Designing a minibinder against a staphylococcal DeoR-like sensor domain

This site posed a problem of mixed chemistry: how could one small protein satisfy charged side chains, nonpolar patches and backbone hydrogen-bonding groups across neighbouring helices, strands and loops? The target was the DeoR-like transcriptional repressor C-terminal sensor domain-containing protein from Staphylococcus, and the binder had 90 residues. All structures and binding effects here were predicted by a model, not measured.

Target sequence: MRASDKVLQEKIATIADNDIIAFDNHPVSYRVIDTLNQNNTKISVVSYSTDIIHYAAKNTNFNIIIPTGQVNSTFHVVIGETVCDTFKKYQIKQYYLSAPYQMNKALFQTYEEVAQIQHTLFNSADSIYLMNYPEIITSFDEEQYYKVGELS

Starting binder: SSRKVEFLNKFVVLESLVEYKHDEPEHRRELYKLLKELRDNYELTDEEREIVERLMELIKKGVSVNSPEWEEVREKMLDVIDAVFEREEQ

Predicted complex (target, then binder):
């Protein structure tokens, strides 16, 4: 058992059967899914990532909530306004978030359609787990950035 | 969050990036950054440092996470991460 498995057991200890957990596509999400599955903690998985959906379907018996929408094959995600509508129906216990950029505790995405979904999940979840270390930006001069949410 | 919480989170992220062989450019960049932080901010043995620098070199050269070269370093790198974690917990 790796050191990360021990640390994650403490973090996920409050997750119970039938809790709804949302995941972005990041290696930490896969570790969390595997750890919950190993513990026989049967959750419902929420994701707009086709990679996460596939992984959970292939490797677990978890309930998987998939959104209505269209697949973007470049980013392996389901997009569209209906994605946000789908996710707003659920009381999400925790969202495992990956965001590429940060400024002043705010998290940003460069793809607007993904940012809209992440913003919906961010505001729908009881708590947020940031899985990565976003690159610090100091200005918006060079690129269009779309806000995901603010860590408090 | 406390310094202890940040330390634990960084090790979870780093070890997950090494274990779950994701070859996406963003994940390769993230792994490289965290390996550099490990090399620069933690005490490593000579052997541990060599393993960290070897994986950093494989990333820079575009070596696939599915190659035999990557797999050999991956197993050793997981052990390095666990060893550093254990020392920092003491």

Each trial was compared with the reference, the best design up to that point. Residues belong to the binder unless marked as the target's.

Trial 1. K4R+L8I ranked higher than the starting design and became the reference. Both positions lay in loops. Neither lysine nor arginine at position 4 made a steady contact, and I8 lost the packing of L8 against target V7. Nearby, E15 replaced E19 as the salt-bridge partner of target R31. These contacts did not clearly explain the gain.

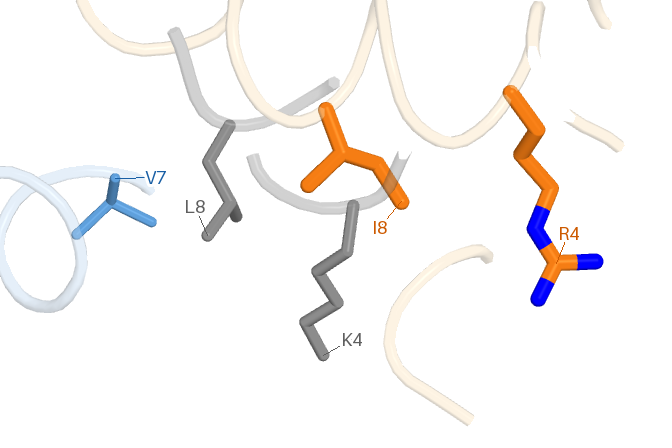
L8I and K4R with target V7, showing old side chains in gray, new ones in orange and target residues in blue. Here and below, any dashes link polar atoms that lie close in one sampled model; a bond that most other predictions lack is treated as absent in the text.

Trial 2. K10P+S16F+H27F outperformed the reference in silico and was carried forward. In helix 1, P10 retained packing on target Y133, while F16 exchanged a hydrogen bond to target R31 for broader packing on target L8, P27, V28 and R31. In helix 2, F27 added target N25 to its contacts with target H26 and P27. The pose shifted, and R4 formed hydrogen bonds to the backbone of target F122, A125 and I128. Added nonpolar surface or proline's rigidity may have helped, but no substitution was isolated.

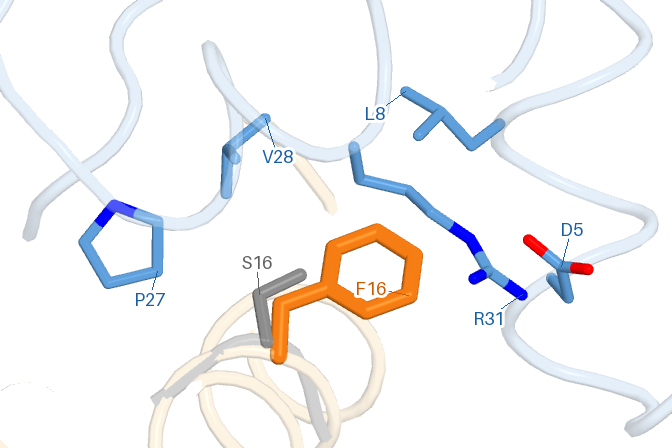
S16F beside target L8, P27, V28 and R31.

Trial 3. F7N+V12I+E75D was predicted to be tolerated, leaving the reference unchanged. On the binder's strand, N7 kept target L130 and Y133 but lost target P134 and L151. I12 packed as valine had, and the shorter D75 lost a salt bridge to target R2. R3 replaced R4 in bonding to the target backbone, possibly offsetting these losses.

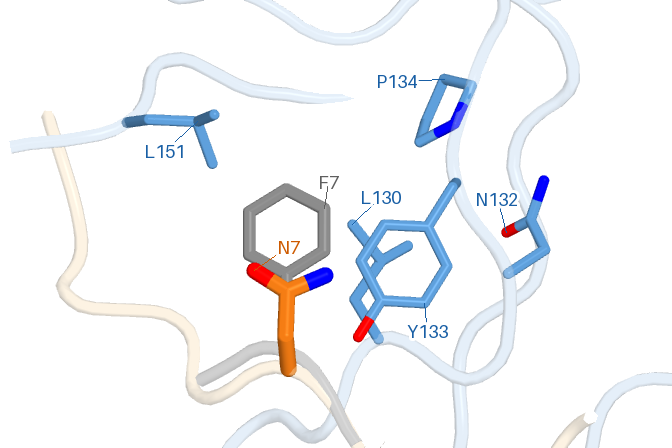
F7N beside target L130, Y133, P134 and L151.

Trial 4. E15D+E86K ranked higher, and both substitutions entered the reference. E15 had packed on target R2 and hydrogen-bonded to target S4, whereas D15 formed a salt bridge with that arginine and packed on the serine. In helix 4, K86 gained a contact with target A3. E19 also paired with target R2 as E75 let go, so better-placed negative charge was a plausible explanation.

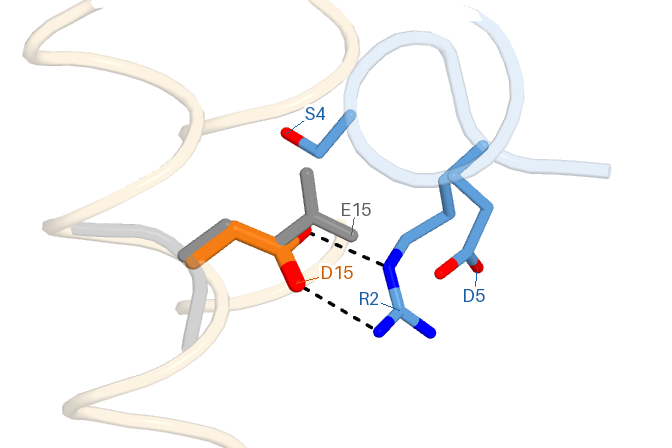
E15D beside target R2, S4 and D5.

Trial 5. R4K+F16S+K86E ranked about level with the reference and was not kept. K4 lost arginine's hydrogen bonds to the target backbone, S16 traded some packing for a hydrogen bond to target R31, and E86 still touched target A3. D15 also lost its salt bridge, which cautioned against crediting the previous gain to that bond alone.

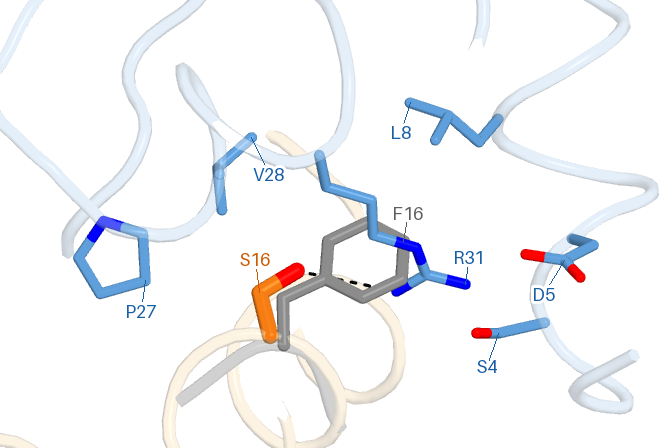
F16S beside target S4, L8, P27, V28 and R31.

Trial 6. F7L+F85E was predicted to be severely damaging. L7 lost the same contacts that N7 had lost without penalty, pointing suspicion toward position 85 in helix 4. There, glutamate gave up phenylalanine's packing on target A3, S4 and V7. Its new salt bridge to target R2 and hydrogen bond to target S4 apparently could not replace that nonpolar cover.

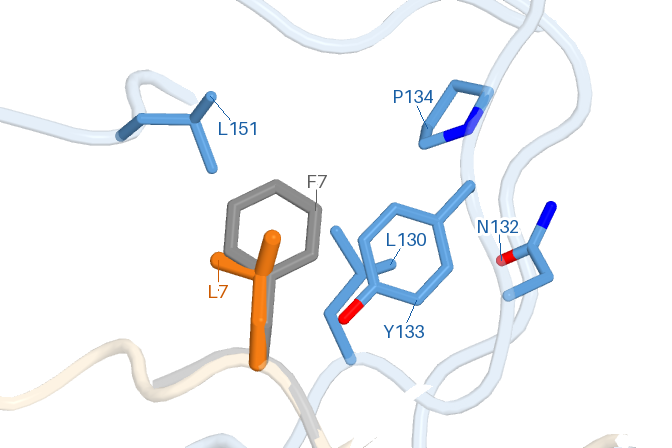
F7L beside target L130, Y133, P134 and L151.

Trial 7. P10W+E19M+K86N ranked far lower, and the model could not place the binder reliably. In the reference, P10 lay against target Y133, E19 bridged target R2 and R31, and K86 touched target A3. Tryptophan's bulk or the lost acid could have been responsible.

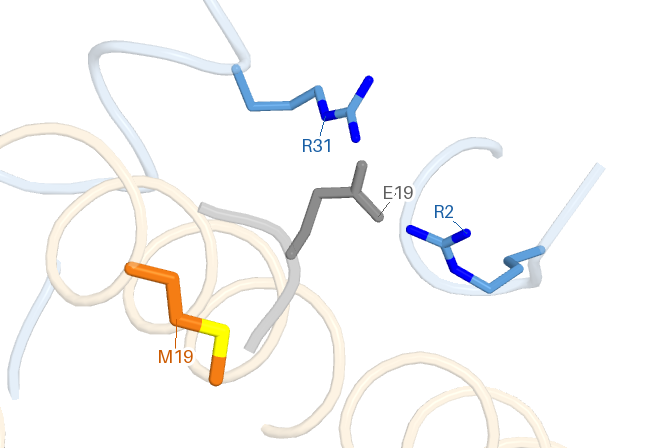
E19M overlaid on the reference pose, with target R2 and R31.

Trial 8. E6L+V12K+F16L underperformed by a wide margin in silico. L6 retained backbone pairing with target I128 and L130 but lost the salt bridge to target K11. K12 only grazed target S4, where valine had packed on target S4 and V7, and L16 lost target S4 and L8. Since serine had been tolerated at 16, the changes at 6 and 12 were likelier causes.

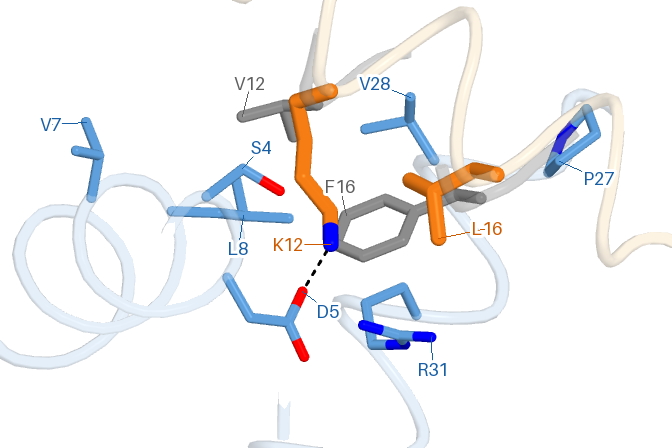
F16L and V12K beside target S4, V7, L8, P27, V28 and R31.

Trial 9. E6Q+F11L+F85M left the ranking essentially unchanged and was set aside. Q6 replaced the salt bridge to target K11 with a hydrogen bond, and L11 lost a backbone hydrogen bond to target S4. M85 still covered target A3 and S4, though not target V7, suggesting that a large nonpolar side chain could stand in for the ring.

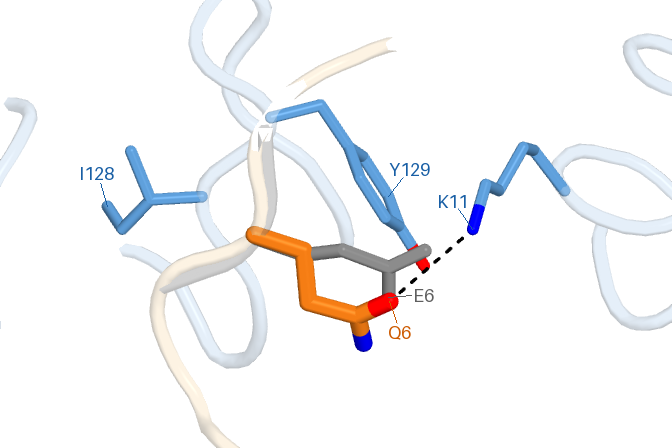
E6Q beside target K11, I128 and Y129.

Trial 10. I8K+F27L+E89W was predicted to be highly damaging, with no dependable binding pose. In the reference, I8 packed against target K11, Y129, L130 and M131 and made backbone hydrogen bonds to target L130 and Y133. Lysine there may have brought like charges together. However, F27 had also covered the target's N25–P27 stretch, while E89 had only brushed target A3 and V7, so the cause remained uncertain.

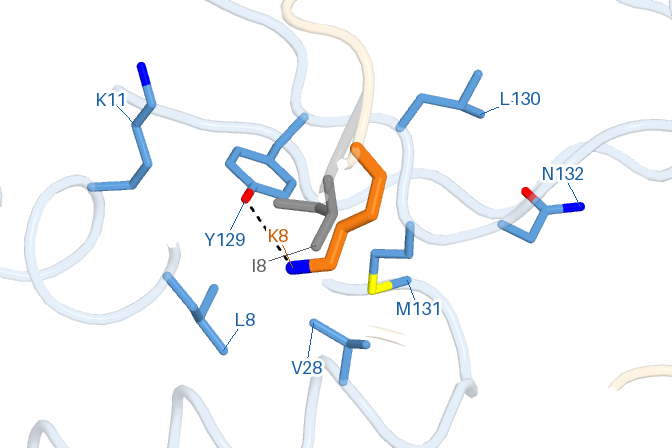
I8K beside target K11, Y129, L130 and M131.

Trial 11. F16M+D82E performed about as well as the reference in silico, without replacing it. M16 kept packing on target P27, V28 and R31 but lost target S4 and L8. E82 preserved aspartate's contact with target R2 and its hydrogen bond to the backbone of target A3, so either acid seemed to fit.

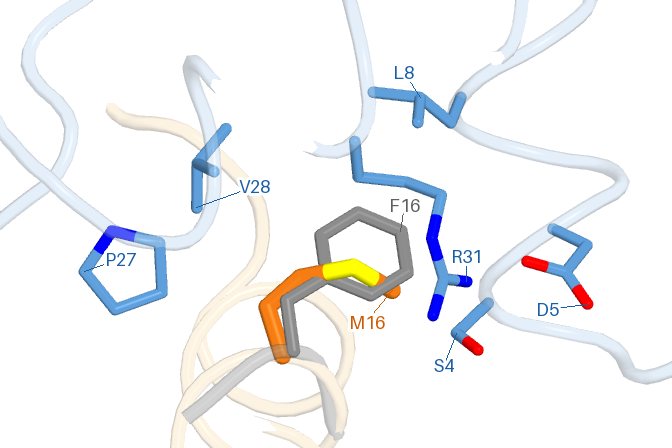
F16M beside target S4, L8, P27, V28 and R31.

Trial 12. P10N+F85N ranked much lower. N10 lost proline's packing on target Y133, and I8 lost its backbone hydrogen bond to the same residue. N85 reached only target A3, leaving target S4 and V7. Both changes put a small amide in place of a nonpolar ring, and either could have explained the drop.

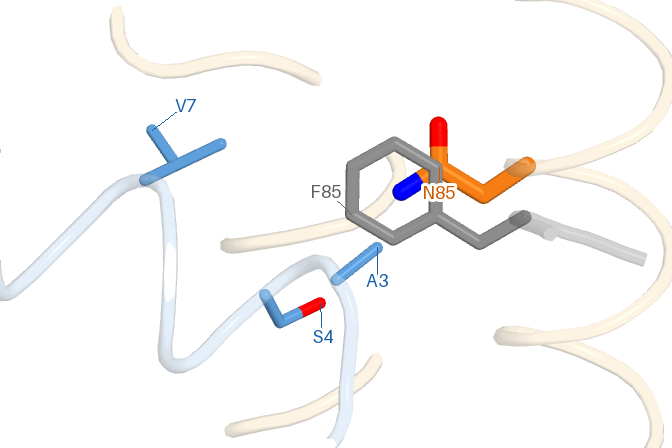
F85N beside target A3, S4 and V7.

Trial 13. E6R+F16S+K33L was predicted to be tolerated but was not adopted. Despite reversing the charge and losing the salt bridge to target K11, R6 kept the strand pairing and the packing on target Y129. S16 again hydrogen-bonded to target R31, and L33 lost lysine's bond to the backbone of target Y133. Position 6 apparently did not require an acid.

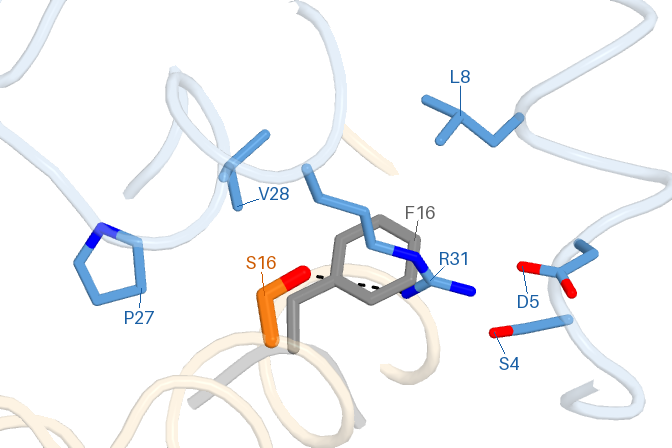
F16S beside target S4, L8, P27, V28 and R31.

Trial 14. E6A+E30V+E89L underperformed heavily in silico. A6 kept the strand pairing but not the salt bridge, V30 in helix 2 lost glutamate's hydrogen bond and packing with target H26, and L89 made only glancing contact with target A3. I8 and P10 also lost contacts with target Y133. Removing a polar partner for the histidine, or a long polar side chain at 6, may have mattered.

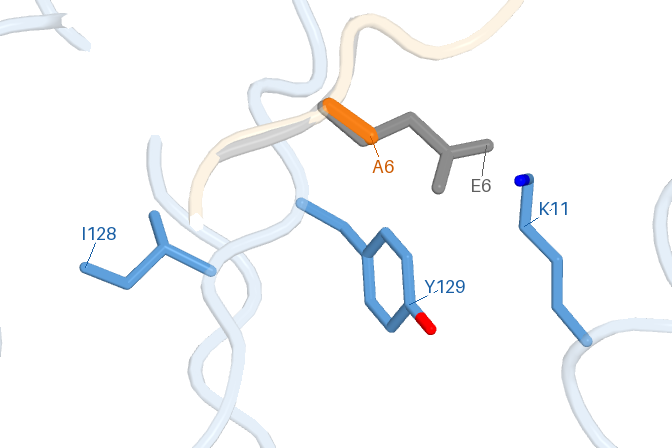
E6A beside target K11, I128 and Y129.

Trial 15. F27V+K86L ranked alongside the reference, which stayed in place. V27 kept target P27 while losing target N25 and H26, and L86 touched target A3 as lysine had. A modest nonpolar contact at 27 seemed sufficient.

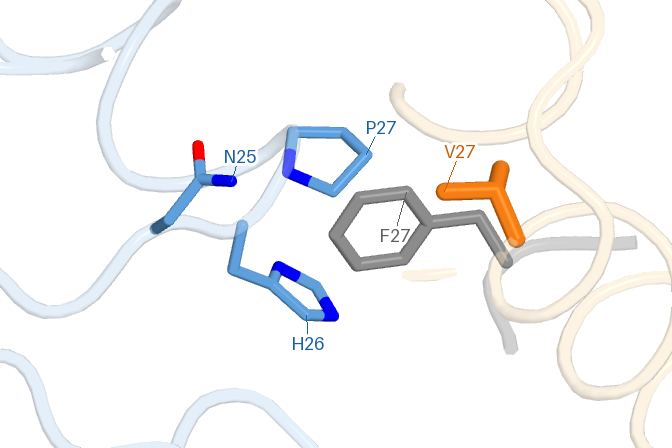
F27V beside target N25, H26 and P27.

Trial 16. R4K+F16S made no appreciable difference to the ranking and was not retained. K4 again lost the backbone bonds, though R3 picked up target F122 and N123, and S16 again traded packing for a bond to target R31. Trial 5 had differed only by K86E and fared similarly, suggesting that charge at 86 mattered little.

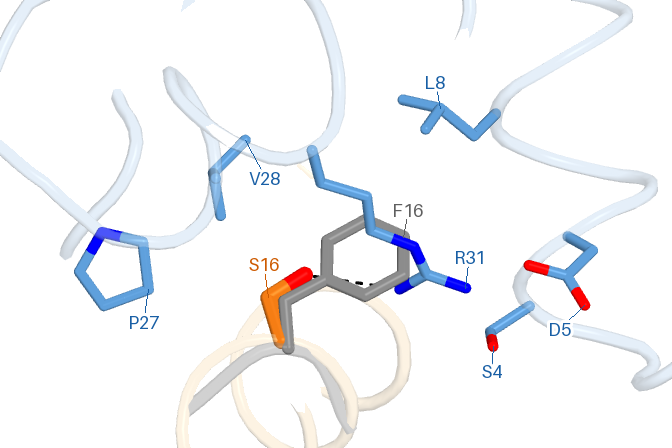
F16S beside target S4, L8, P27, V28 and R31.

Trial 17. P10A+E19Q+Y20H was predicted to be strongly damaging and yielded no trustworthy pose. The substitutions removed the proline against target Y133, the charge bridging target R2 and R31, and a loop tyrosine that had packed on target P27, Y30 and R31 and hydrogen-bonded to target D34. Their contributions could not be separated.

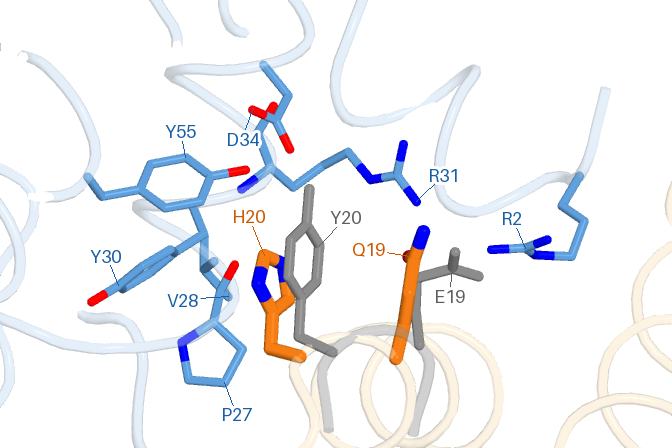
Y20H and E19Q overlaid on the reference pose, with target R2, P27, Y30, R31 and D34.

Trial 18. F11S+F27T ranked far below the reference. S11 lost the backbone bond to target S4, as the tolerated L11 had. T27 lost contact with target N25, H26 and P27, whereas the similarly sized valine had kept the proline. Added polarity may have weakened packing at the interface or within the binder.

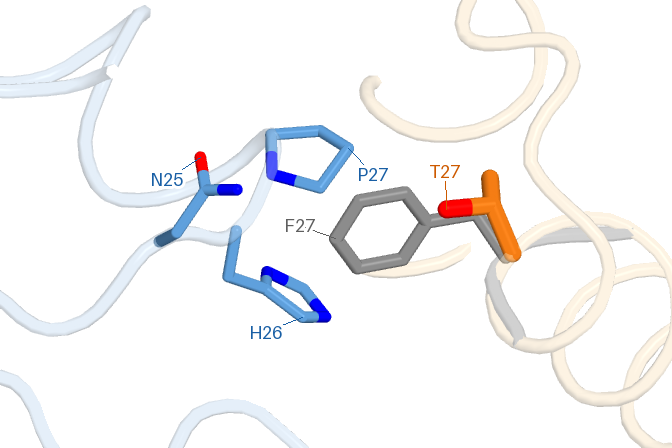
F27T beside target N25, H26 and P27.

The best design was the reference from trial 4, carrying K4R+L8I+K10P+E15D+S16F+H27F+E86K. It ranked far higher than the start, and its interface was predicted with confidence.

Final binder: SSRRVEFINPFVVLDFLVEYKHDEPEFRRELYKLLKELRDNYELTDEEREIVERLMELIKKGVSVNSPEWEEVREKMLDVIDAVFKREEQ

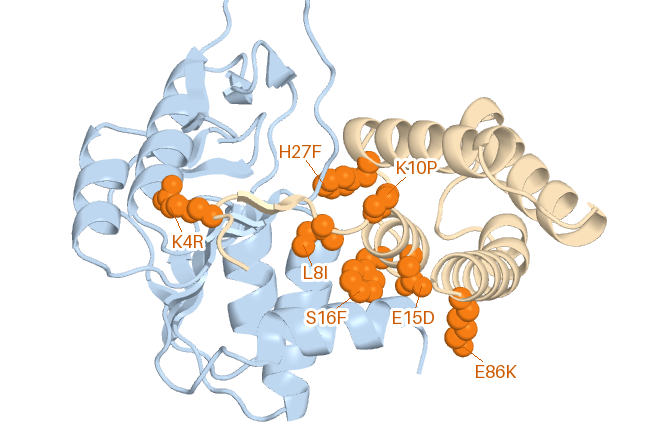
The final complex, with the target in pale blue, the binder in pale orange and side chains that differ from the start as orange spheres.

For this target, the predictions favored backbone pairing of binder positions 6 and 8 with target I128 and L130, supported by nonpolar packing. That meant isoleucine at 8, proline at 10 against target Y133, valine or isoleucine at 12 and phenylalanine or methionine at 85 over the target's first helix, and phenylalanine or valine at 27 against target P27. They also favored acids at 15, 19 and 82 around target R2 and R31, tyrosine at 20 reaching target D34, and glutamate at 30 beside target H26. Position 6 accepted long polar side chains of either charge or none, position 11 accepted phenylalanine or leucine, and positions 4, 7, 16 and 86 allowed some variety.

The predictions argued against replacing P10, neutralizing E19, placing lysine at 8 or 12, or putting small polar or acidic side chains at 11, 27 or 85. Because every substitution was tested in combination, each of these preferences remained an inference.